The target is DRN29_10145, an archaeal protein of the UPF0200 family; the sequence used may be one domain of it. Its site is largely helical, with strand and loop residues alongside, and mixes nonpolar side chains with charged and polar ones.

Target sequence: MKVIAFTGLPGSGKSEAVNVAKEMGIKVVRMGDEIRKEARKMGLELNDKNLGKIADEMRREHGMDIWARRCLPEIKNDMVIIDGIRNIEEVELFRQHIKNFILIAIHASPNTRYERMMKRGREDDSLSEEDLKERDERELRWGIGNAVAMADIVVANEGSLDEFRKKIKKILEGN

Starting design, a 63-residue minibinder: MKKLELKRTDEAKDVRKEILDLAKENGLKDLIEIVEKFPNADVYQLVGLFRMYAPSEFVVIFN

Predicted complex (target, then binder):
Amino acid sequence: MKVIAFTGLPGSGKSEAVNVAKEMGIKVVRMGDEIRKEARKMGLELNDKNLGKIADEMRREHGMDIWARRCLPEIKNDMVIIDGIRNIEEVELFRQHIKNFILIAIHASPNTRYERMMKRGREDDSLSEEDLKERDERELRWGIGNAVAMADIVVANEGSLDEFRKKIKKILEGN
Amino acid sequence: MKKLELKRTDEAKDVRKEILDLAKENGLKDLIEIVEKFPNADVYQLVGLFRMYAPSEFVVIFN
């Protein structure tokens, strides 16, 4: 059994890495799915406000690793990708329960990330570089930096999409 | 030369100083700026900032 998780700031390429895994037929276990299951049990509408509230309330009541604990039973295959790592407590839980757990940080410079995100958002003129800096700082305050610090591997994504996808595929194939 | 070397006994102030010295020597303005915005960062947070804001050829070595 091998478990891989990706982390990184917005625009670094996490969703691309997860997509490569899906295309290879690798199971993806999502913490967001556990949050949605809980919302359905409570009879709540599945919108961002309710899901965010449930996620935070459960972390306060049951520990910062609650959603990671809910994911453990879903980790049954020879190889699994975990999507949604938010904090160091989740990383520590997975390392404690999974012998072959690998955390991969995806790196792209601020300039590269901001250029990618501004190009994707330019249709509605909603994103500025300052907005993106504030988003990064918010993610850092929420603990993404601690998760990145614990990464076993750092993978650069400064070039083309094709180059990055090949890097990820090679990592997922060779381990 | 492009390495942040850490010892288990390092404190946040030591890691912070090493990061800032390395960043200044290499002209890494984005790294300096973000480190200064987090004056109370612990060792883990400082390592995370280094990994996210230093160019990819800069690596962390745990001793």

The binder's third helix lies against target Leu9, Leu140, Val148, Ala149 and Met150, and the binder backbone hydrogen-bonds to target His107. From the second helix, binder Ile34 meets target Leu140 and binder Lys37 forms a salt bridge with target Glu137. All structures, and all judgments of whether binding rises, falls or holds, are computed rather than measured. Mutations are always in the binder, and the starting design is the first running best.

## Round 1: Gln45Met+Met52Leu+Val60Ala

In the third helix, Gln45 grazes target Asn146, while Met52 packs against target Leu9, Leu140 and Val148. Val60, in the second strand, has no lasting target contact. With these mutations, the complex is predicted to be more stable, and this becomes the running best.

Met45 now rests on target Leu140 and Gly145. Leu52 gives up Leu140 but keeps the other partners and its backbone bond to target His107; Ala60 stays out of contact. Binder Asp42 and Tyr44 both gain target Asn146. Added nonpolar cover plausibly helps, though no single mutation can be credited.

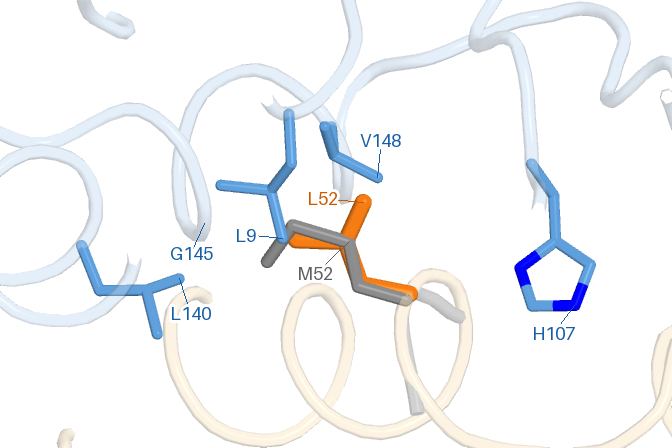
Met52Leu near target Leu9, His107, Leu140 and Val148, with the old side chain gray, the new one orange and target residues blue. In every panel, a dashed line is a polar contact in that particular model; some don't hold up in repeat predictions, and the text doesn't count them.

## Round 2: Asp30Val

Asp30, in the second helix, lies against target Pro110. In this model, valine leaves the binder far worse at binding, and the running best stands.

No reliable pose emerges. Valine's branched side chain is a poor helix former and may disturb the local shape, but the proline contact alone does not explain the loss.

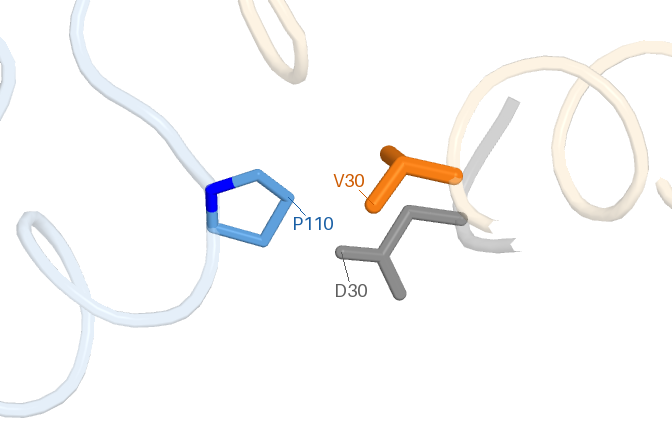
Asp30Val beside target Pro110, with the variant overlaid on the earlier pose.

## Round 3: Asp42Val

Asp42, in the loop before the third helix, hydrogen-bonds to target Asn146. Predicted target engagement with valine is greatly reduced, so the mutation is dropped.

The binder cannot be placed with confidence. Valine's side chain cannot accept a hydrogen bond, which probably costs the link to Asn146.

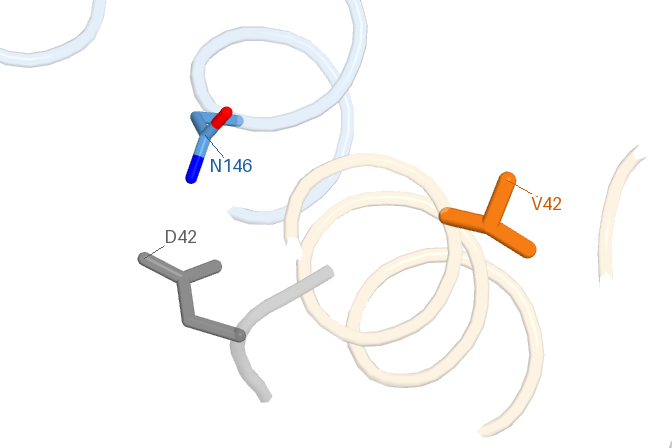
Asp42Val beside target Asn146, with the variant overlaid on the earlier pose.

## Round 4: Leu49Gln+Arg51Lys+Tyr53His

All three lie in the third helix. Leu49 touches target Leu140, and Tyr53 covers target Leu9, Pro110 and Leu140. Arg51 hydrogen-bonds to the backbone of target Val148, Ala149 and Ala151. In the presence of these mutations, predicted binding appears about unchanged, and the running best is kept.

The pose, however, is different. Gln49 and His53 hydrogen-bond to target His97, and Lys51 to the backbone of target Pro73. The tie therefore does not show that the original site tolerates these residues.

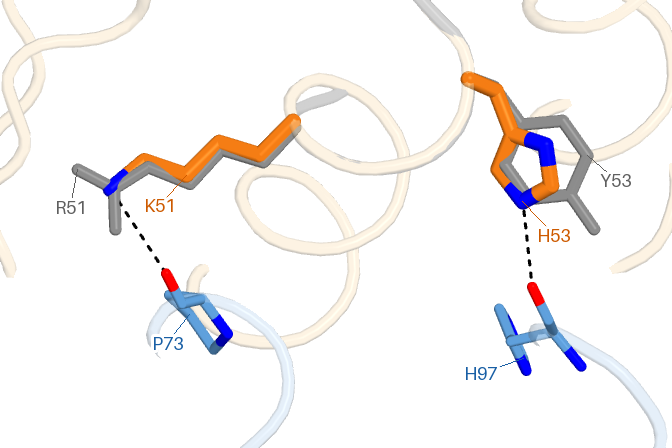
Arg51Lys and Tyr53His near target Pro73 and His97, with the old binder overlaid on the new pose.

## Round 5: Met45Ile+Leu52Tyr+Ile61Val

Met45 rests on target Leu140 and Gly145, and Leu52 on target Leu9 and Val148. Ile61, in the second strand, brushes target Ile153 and Val154. Assuming the binder acquires these mutations, the complex is expected to be much less stable, and they are set aside.

There is no dependable pose. Tyrosine may be too large for a spot that accepts methionine or leucine, although either of the other mutations could be responsible.

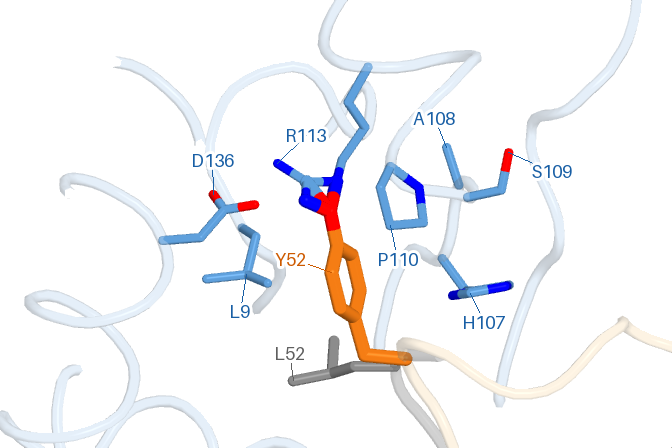
Leu52Tyr among target Leu9, His107, Pro110, Arg113 and Asp136.

## Round 6: Gly48Ile

Gly48, in the third helix, lightly touches target Gly145, Val148 and Ala149. In this model, isoleucine makes the binder much worse at binding, and glycine stays.

The model settles on no clear arrangement. Glycine probably lets the helix approach the target closely, and a branched side chain would hold the surfaces apart. A faint contact need not mean spare room.

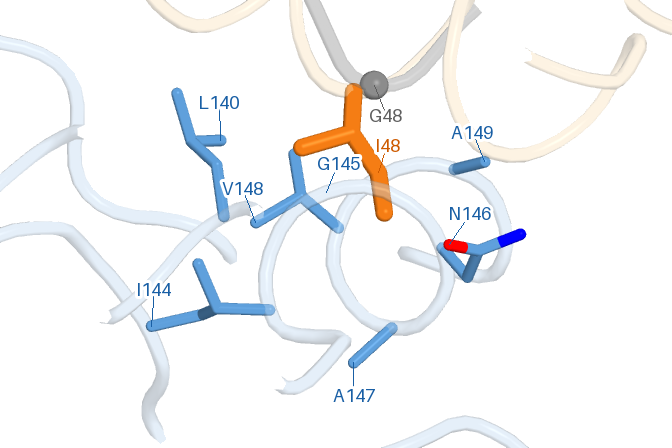
Gly48Ile near target Gly145, Val148 and Ala149, with the variant overlaid on the earlier pose.

## Round 7: Tyr53Glu

The Tyr53 ring covers target Leu9, Pro110 and Leu140. With glutamate, computed engagement falls far below the running best, which is retained.

No trustworthy pose remains. The likely cost is the loss of a broad ring from a nonpolar patch, compounded by a charge that is expensive to bury.

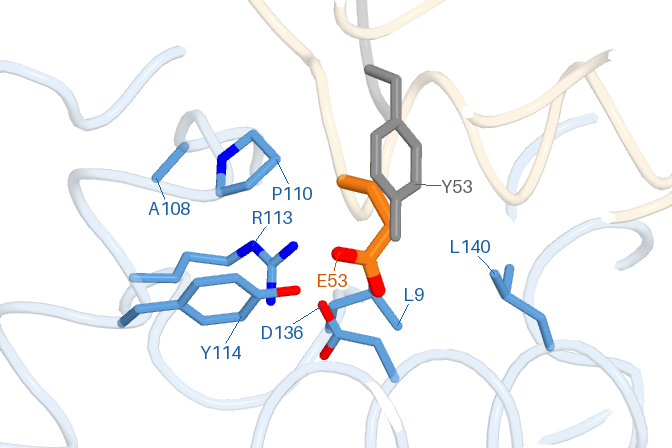
Tyr53Glu near target Leu9, Pro110 and Leu140, with the variant overlaid on the earlier pose.

## Round 8: Tyr44Ser+Arg51Asn+Ala54Val

Tyr44, in the third helix, packs against target Ile88, Asn146, Ala149 and Met150. Arg51 bonds to the target backbone, and the backbone of Ala54, just past that helix, bonds to target His107. With these mutations present, modelled binding appears diminished, and none is kept.

Ser44 hydrogen-bonds to Asn146 but loses the ring's packing. Asn51 and Val54 keep only their backbone bonds to His107. The shorter side chains at 44 and 51 probably cannot reach their former partners, though the blame cannot be divided.

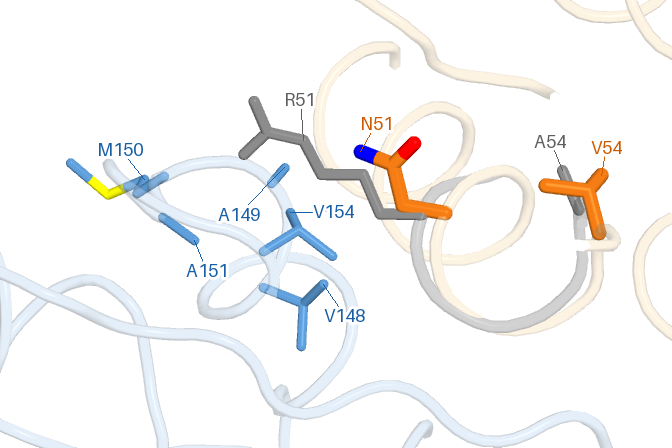
Arg51Asn and Ala54Val, with target Val148, Ala149, Met150, Ala151 and Val154.

## Round 9: Ile34Lys+Leu49Tyr+Ile61Gln

Ile34 and Leu49 meet target Leu140 from the second and third helices, while Ile61 skims target Ile153 and Val154. Should the binder acquire these mutations, the predicted complex is far less stable, so the running best holds.

Its placement is uncertain. A charge and a larger ring may both disrupt the nonpolar cluster around Leu140, but neither is tested alone.

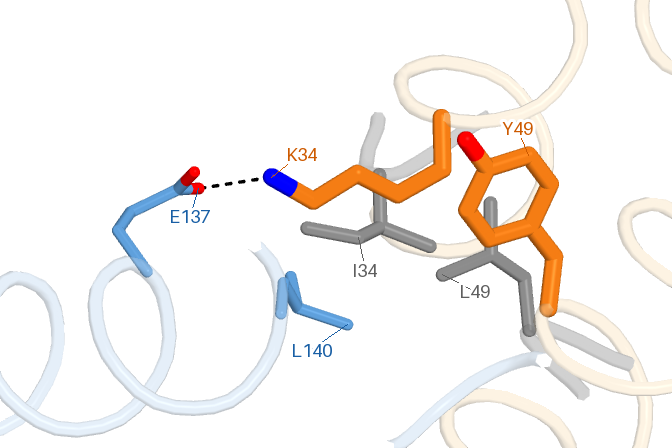
Ile34Lys and Leu49Tyr near target Glu137 and Leu140.

## Round 10: Leu22Phe

Leu22 sits in the first helix and has no lasting contact with the target. In this model, phenylalanine leaves the binder far better at binding, and the variant becomes the running best.

Phe22 does not engage the target either. Elsewhere, binder Phe38 regains the packing on target Glu137 seen in the starting design, and binder Phe62 settles against target Ala149. The effect seems indirect: the larger ring may adjust the binder's internal packing and so position its binding face.

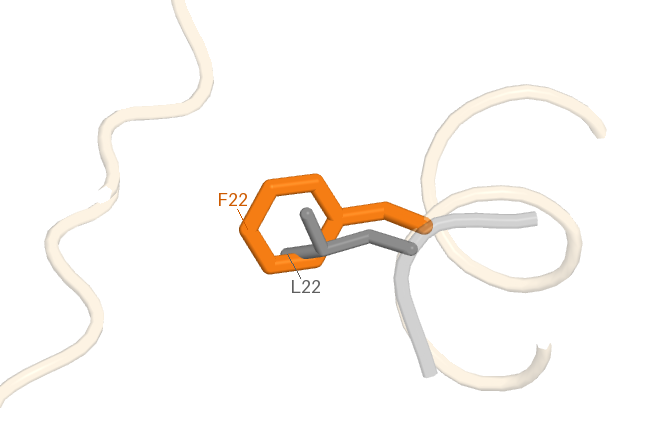
Leu22Phe, with no target residue close enough to be drawn.

## Round 11: Arg8Ala+Arg51Glu+Phe62Leu

Arg8, in a loop, grazes target Met150. Arg51 now bonds to the backbone of target Val148 and Ala149, and Phe62, in the second strand, rests on Ala149. The computed effect on engagement is a large reduction, and the mutations are discarded.

No convincing pose is found. Glutamate cannot donate hydrogen bonds to backbone carbonyls as arginine can, a plausible cause, although the other two mutations may contribute.

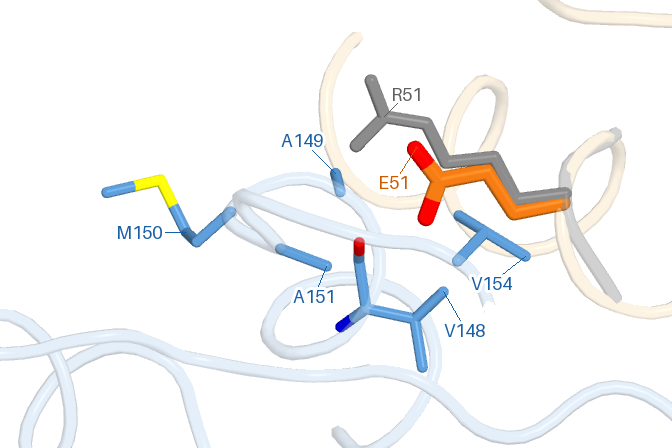
Arg51Glu near target Val148, Ala149 and Ala151, with the variant overlaid on the earlier pose.

## Round 12: Tyr44Trp

Tyr44 spans target Ile88, Asn146, Ala149 and Met150. In the presence of tryptophan, predicted binding appears greatly diminished, so tyrosine stays.

Trp44 keeps Asn146, Ala149 and Met150 but misses Ile88, and binder Phe62 loses Ala149. The spot seems to need tyrosine's particular shape, since a larger aromatic does not substitute.

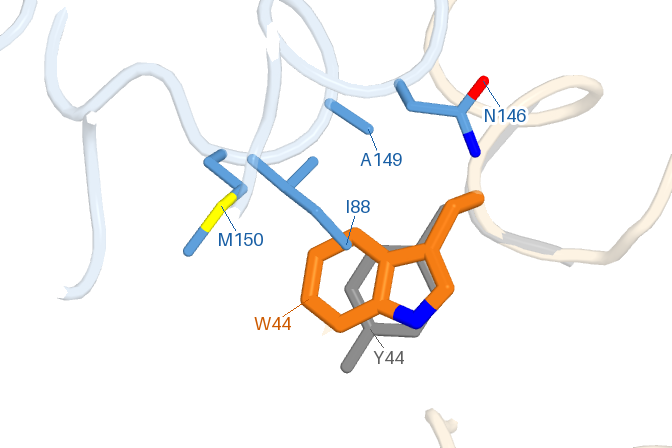
Tyr44Trp with target Ile88, Asn146, Ala149 and Met150.

## Round 13: Tyr44Leu+Leu49Lys+Ala54Gly

Tyr44 reaches target Ile88 and the stretch from Asn146 to Met150, Leu49 touches target Leu140, and the Ala54 backbone bonds to target His107. Given these mutations, the complex is expected to be much less stable, and the running best is unchanged.

The pose is unresolved. Losing the ring, placing a charge against Leu140 and loosening the backbone with glycine could each contribute.

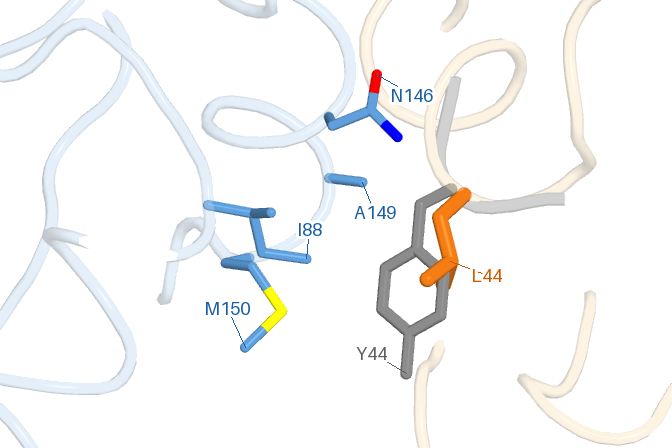
Tyr44Leu near target Ile88, Asn146, Ala149 and Met150, with the variant overlaid on the earlier pose.

## Round 14: Asp42Glu+Tyr44Leu+Arg51Gln

Asp42 hydrogen-bonds to target Asn146, Tyr44 packs between that region and target Ile88, and Arg51 bonds to the backbone of target Val148 and Ala149. In this model, the mutations leave the binder far worse at binding, and they are not carried forward.

Glu42 holds no lasting contact, Leu44 misses Ile88, and Gln51 keeps only its backbone bond to target His107. Binder Met45 gains a backbone bond to Asn146, but binder Phe62 leaves Ala149. Similar chemistry apparently does not suffice when length and shape change.

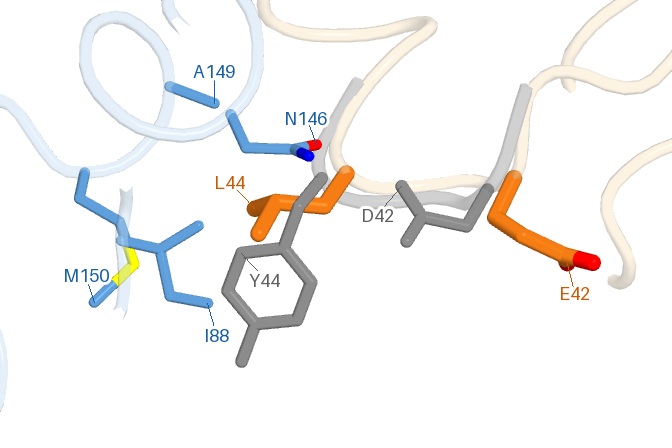
Tyr44Leu and Asp42Glu with target Ile88, Asn146, Ala149 and Met150.

## Round 15: Phe62Tyr

Phe62 rests on target Ala149. With tyrosine, predicted engagement is reduced relative to the running best, so phenylalanine remains.

Tyr62 instead packs on target Ile153 and Ile171 and pairs its backbone with target Val154. Binder Ser56 and Val59 gain target His107, and binder Arg51 gains Val154, while binder Phe38 loses target Glu137. The hydroxyl may favor this rearrangement, but the many new contacts leave the decline unexplained.

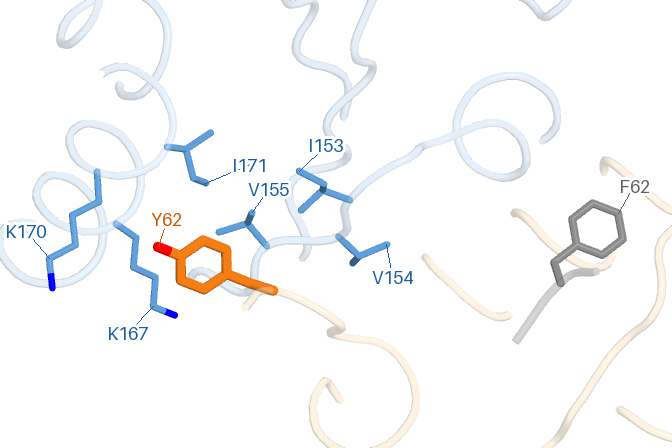
Phe62Tyr near target Ile153, Val154 and Ile171, with the old binder overlaid on the new pose.

## Round 16: Arg8Gly+Asp30Gln+Asp42Leu

Arg8 brushes target Met150, Asp30 lies against target Pro110, and Asp42 bonds to target Asn146. With these mutations present, computed binding appears sharply diminished, and the running best stands.

No reliable pose results. Leucine, like valine, cannot make the Asn146 bond, which may be explanation enough; the other mutations' shares are unknown.

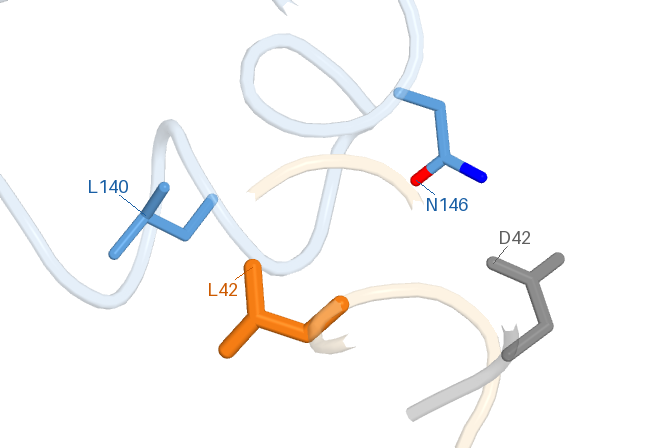
Asp42Leu near target Leu140 and Asn146, with the variant overlaid on the earlier pose.

## Round 17: Asp30Ile+Gly48Ile+Tyr53Gln

Asp30 touches target Pro110, Gly48 lies close to target Gly145, Val148 and Ala149, and Tyr53 covers target Leu9, Pro110 and Leu140. Assuming the binder acquires these mutations, the complex is predicted to be far less stable, and they are dropped.

The binder again has no clear placement. Gly48Ile did this alone, so the result says little about the other two.

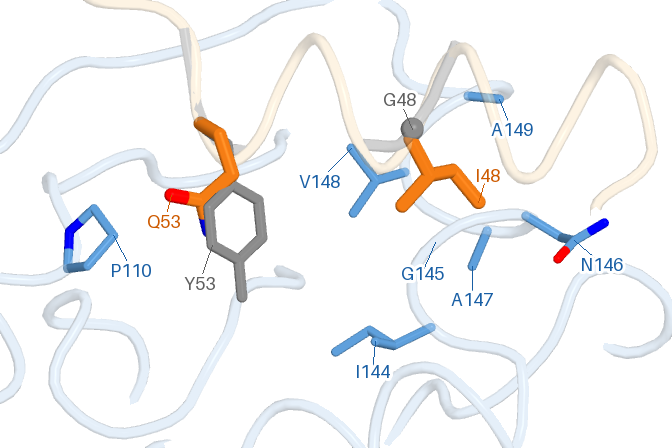
Tyr53Gln and Gly48Ile near target Pro110, Gly145, Val148 and Ala149, with the variant overlaid on the earlier pose.

## The final design

The best design overall comes from round 10 and carries Leu22Phe+Gln45Met+Met52Leu+Val60Ala. It is predicted to bind far better than the start, with a confidently modelled interface.

Final sequence: MKKLELKRTDEAKDVRKEILDFAKENGLKDLIEIVEKFPNADVYMLVGLFRLYAPSEFVAIFN

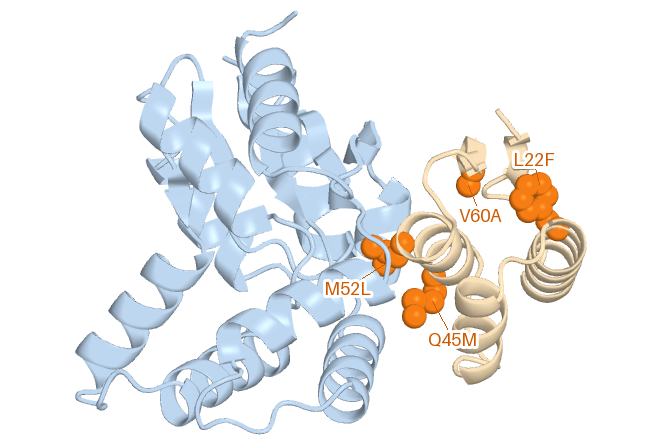
The whole final complex, with the target pale blue, the binder pale orange and side chains that differ from the start as orange spheres.

## What this target wants

The predictions favor nonpolar cover over target Leu9, Leu140 and Val148, supplied by binder Ile34, Phe38, Met45, Leu49, Leu52 and Tyr53. They favor glycine at binder position 48, where the helix comes close, tyrosine at 44 to reach target Ile88, and phenylalanine at 62 against target Ala149. Away from the interface, phenylalanine at 22 brings a large predicted gain.

Among polar contacts, the predictions favor binder Asp42 for target Asn146 and the long hydrogen-bond donor Arg51 for the target backbone, though Arg51 is never mutated alone. Binder Asp30 is also preferred, for unclear reasons. The binder's backbone bonds to target His107 are present in the final model, as are salt bridges from binder Glu33 and Lys37 to target Lys133 and Glu137; those bridges go untested.

The predictions argue against bulk at binder position 48, charge on the nonpolar patch, and replacing either aspartate with a nonpolar residue. Even similar residues at 44 and 62 weaken modelled binding, so fit appears to matter as much as chemical class.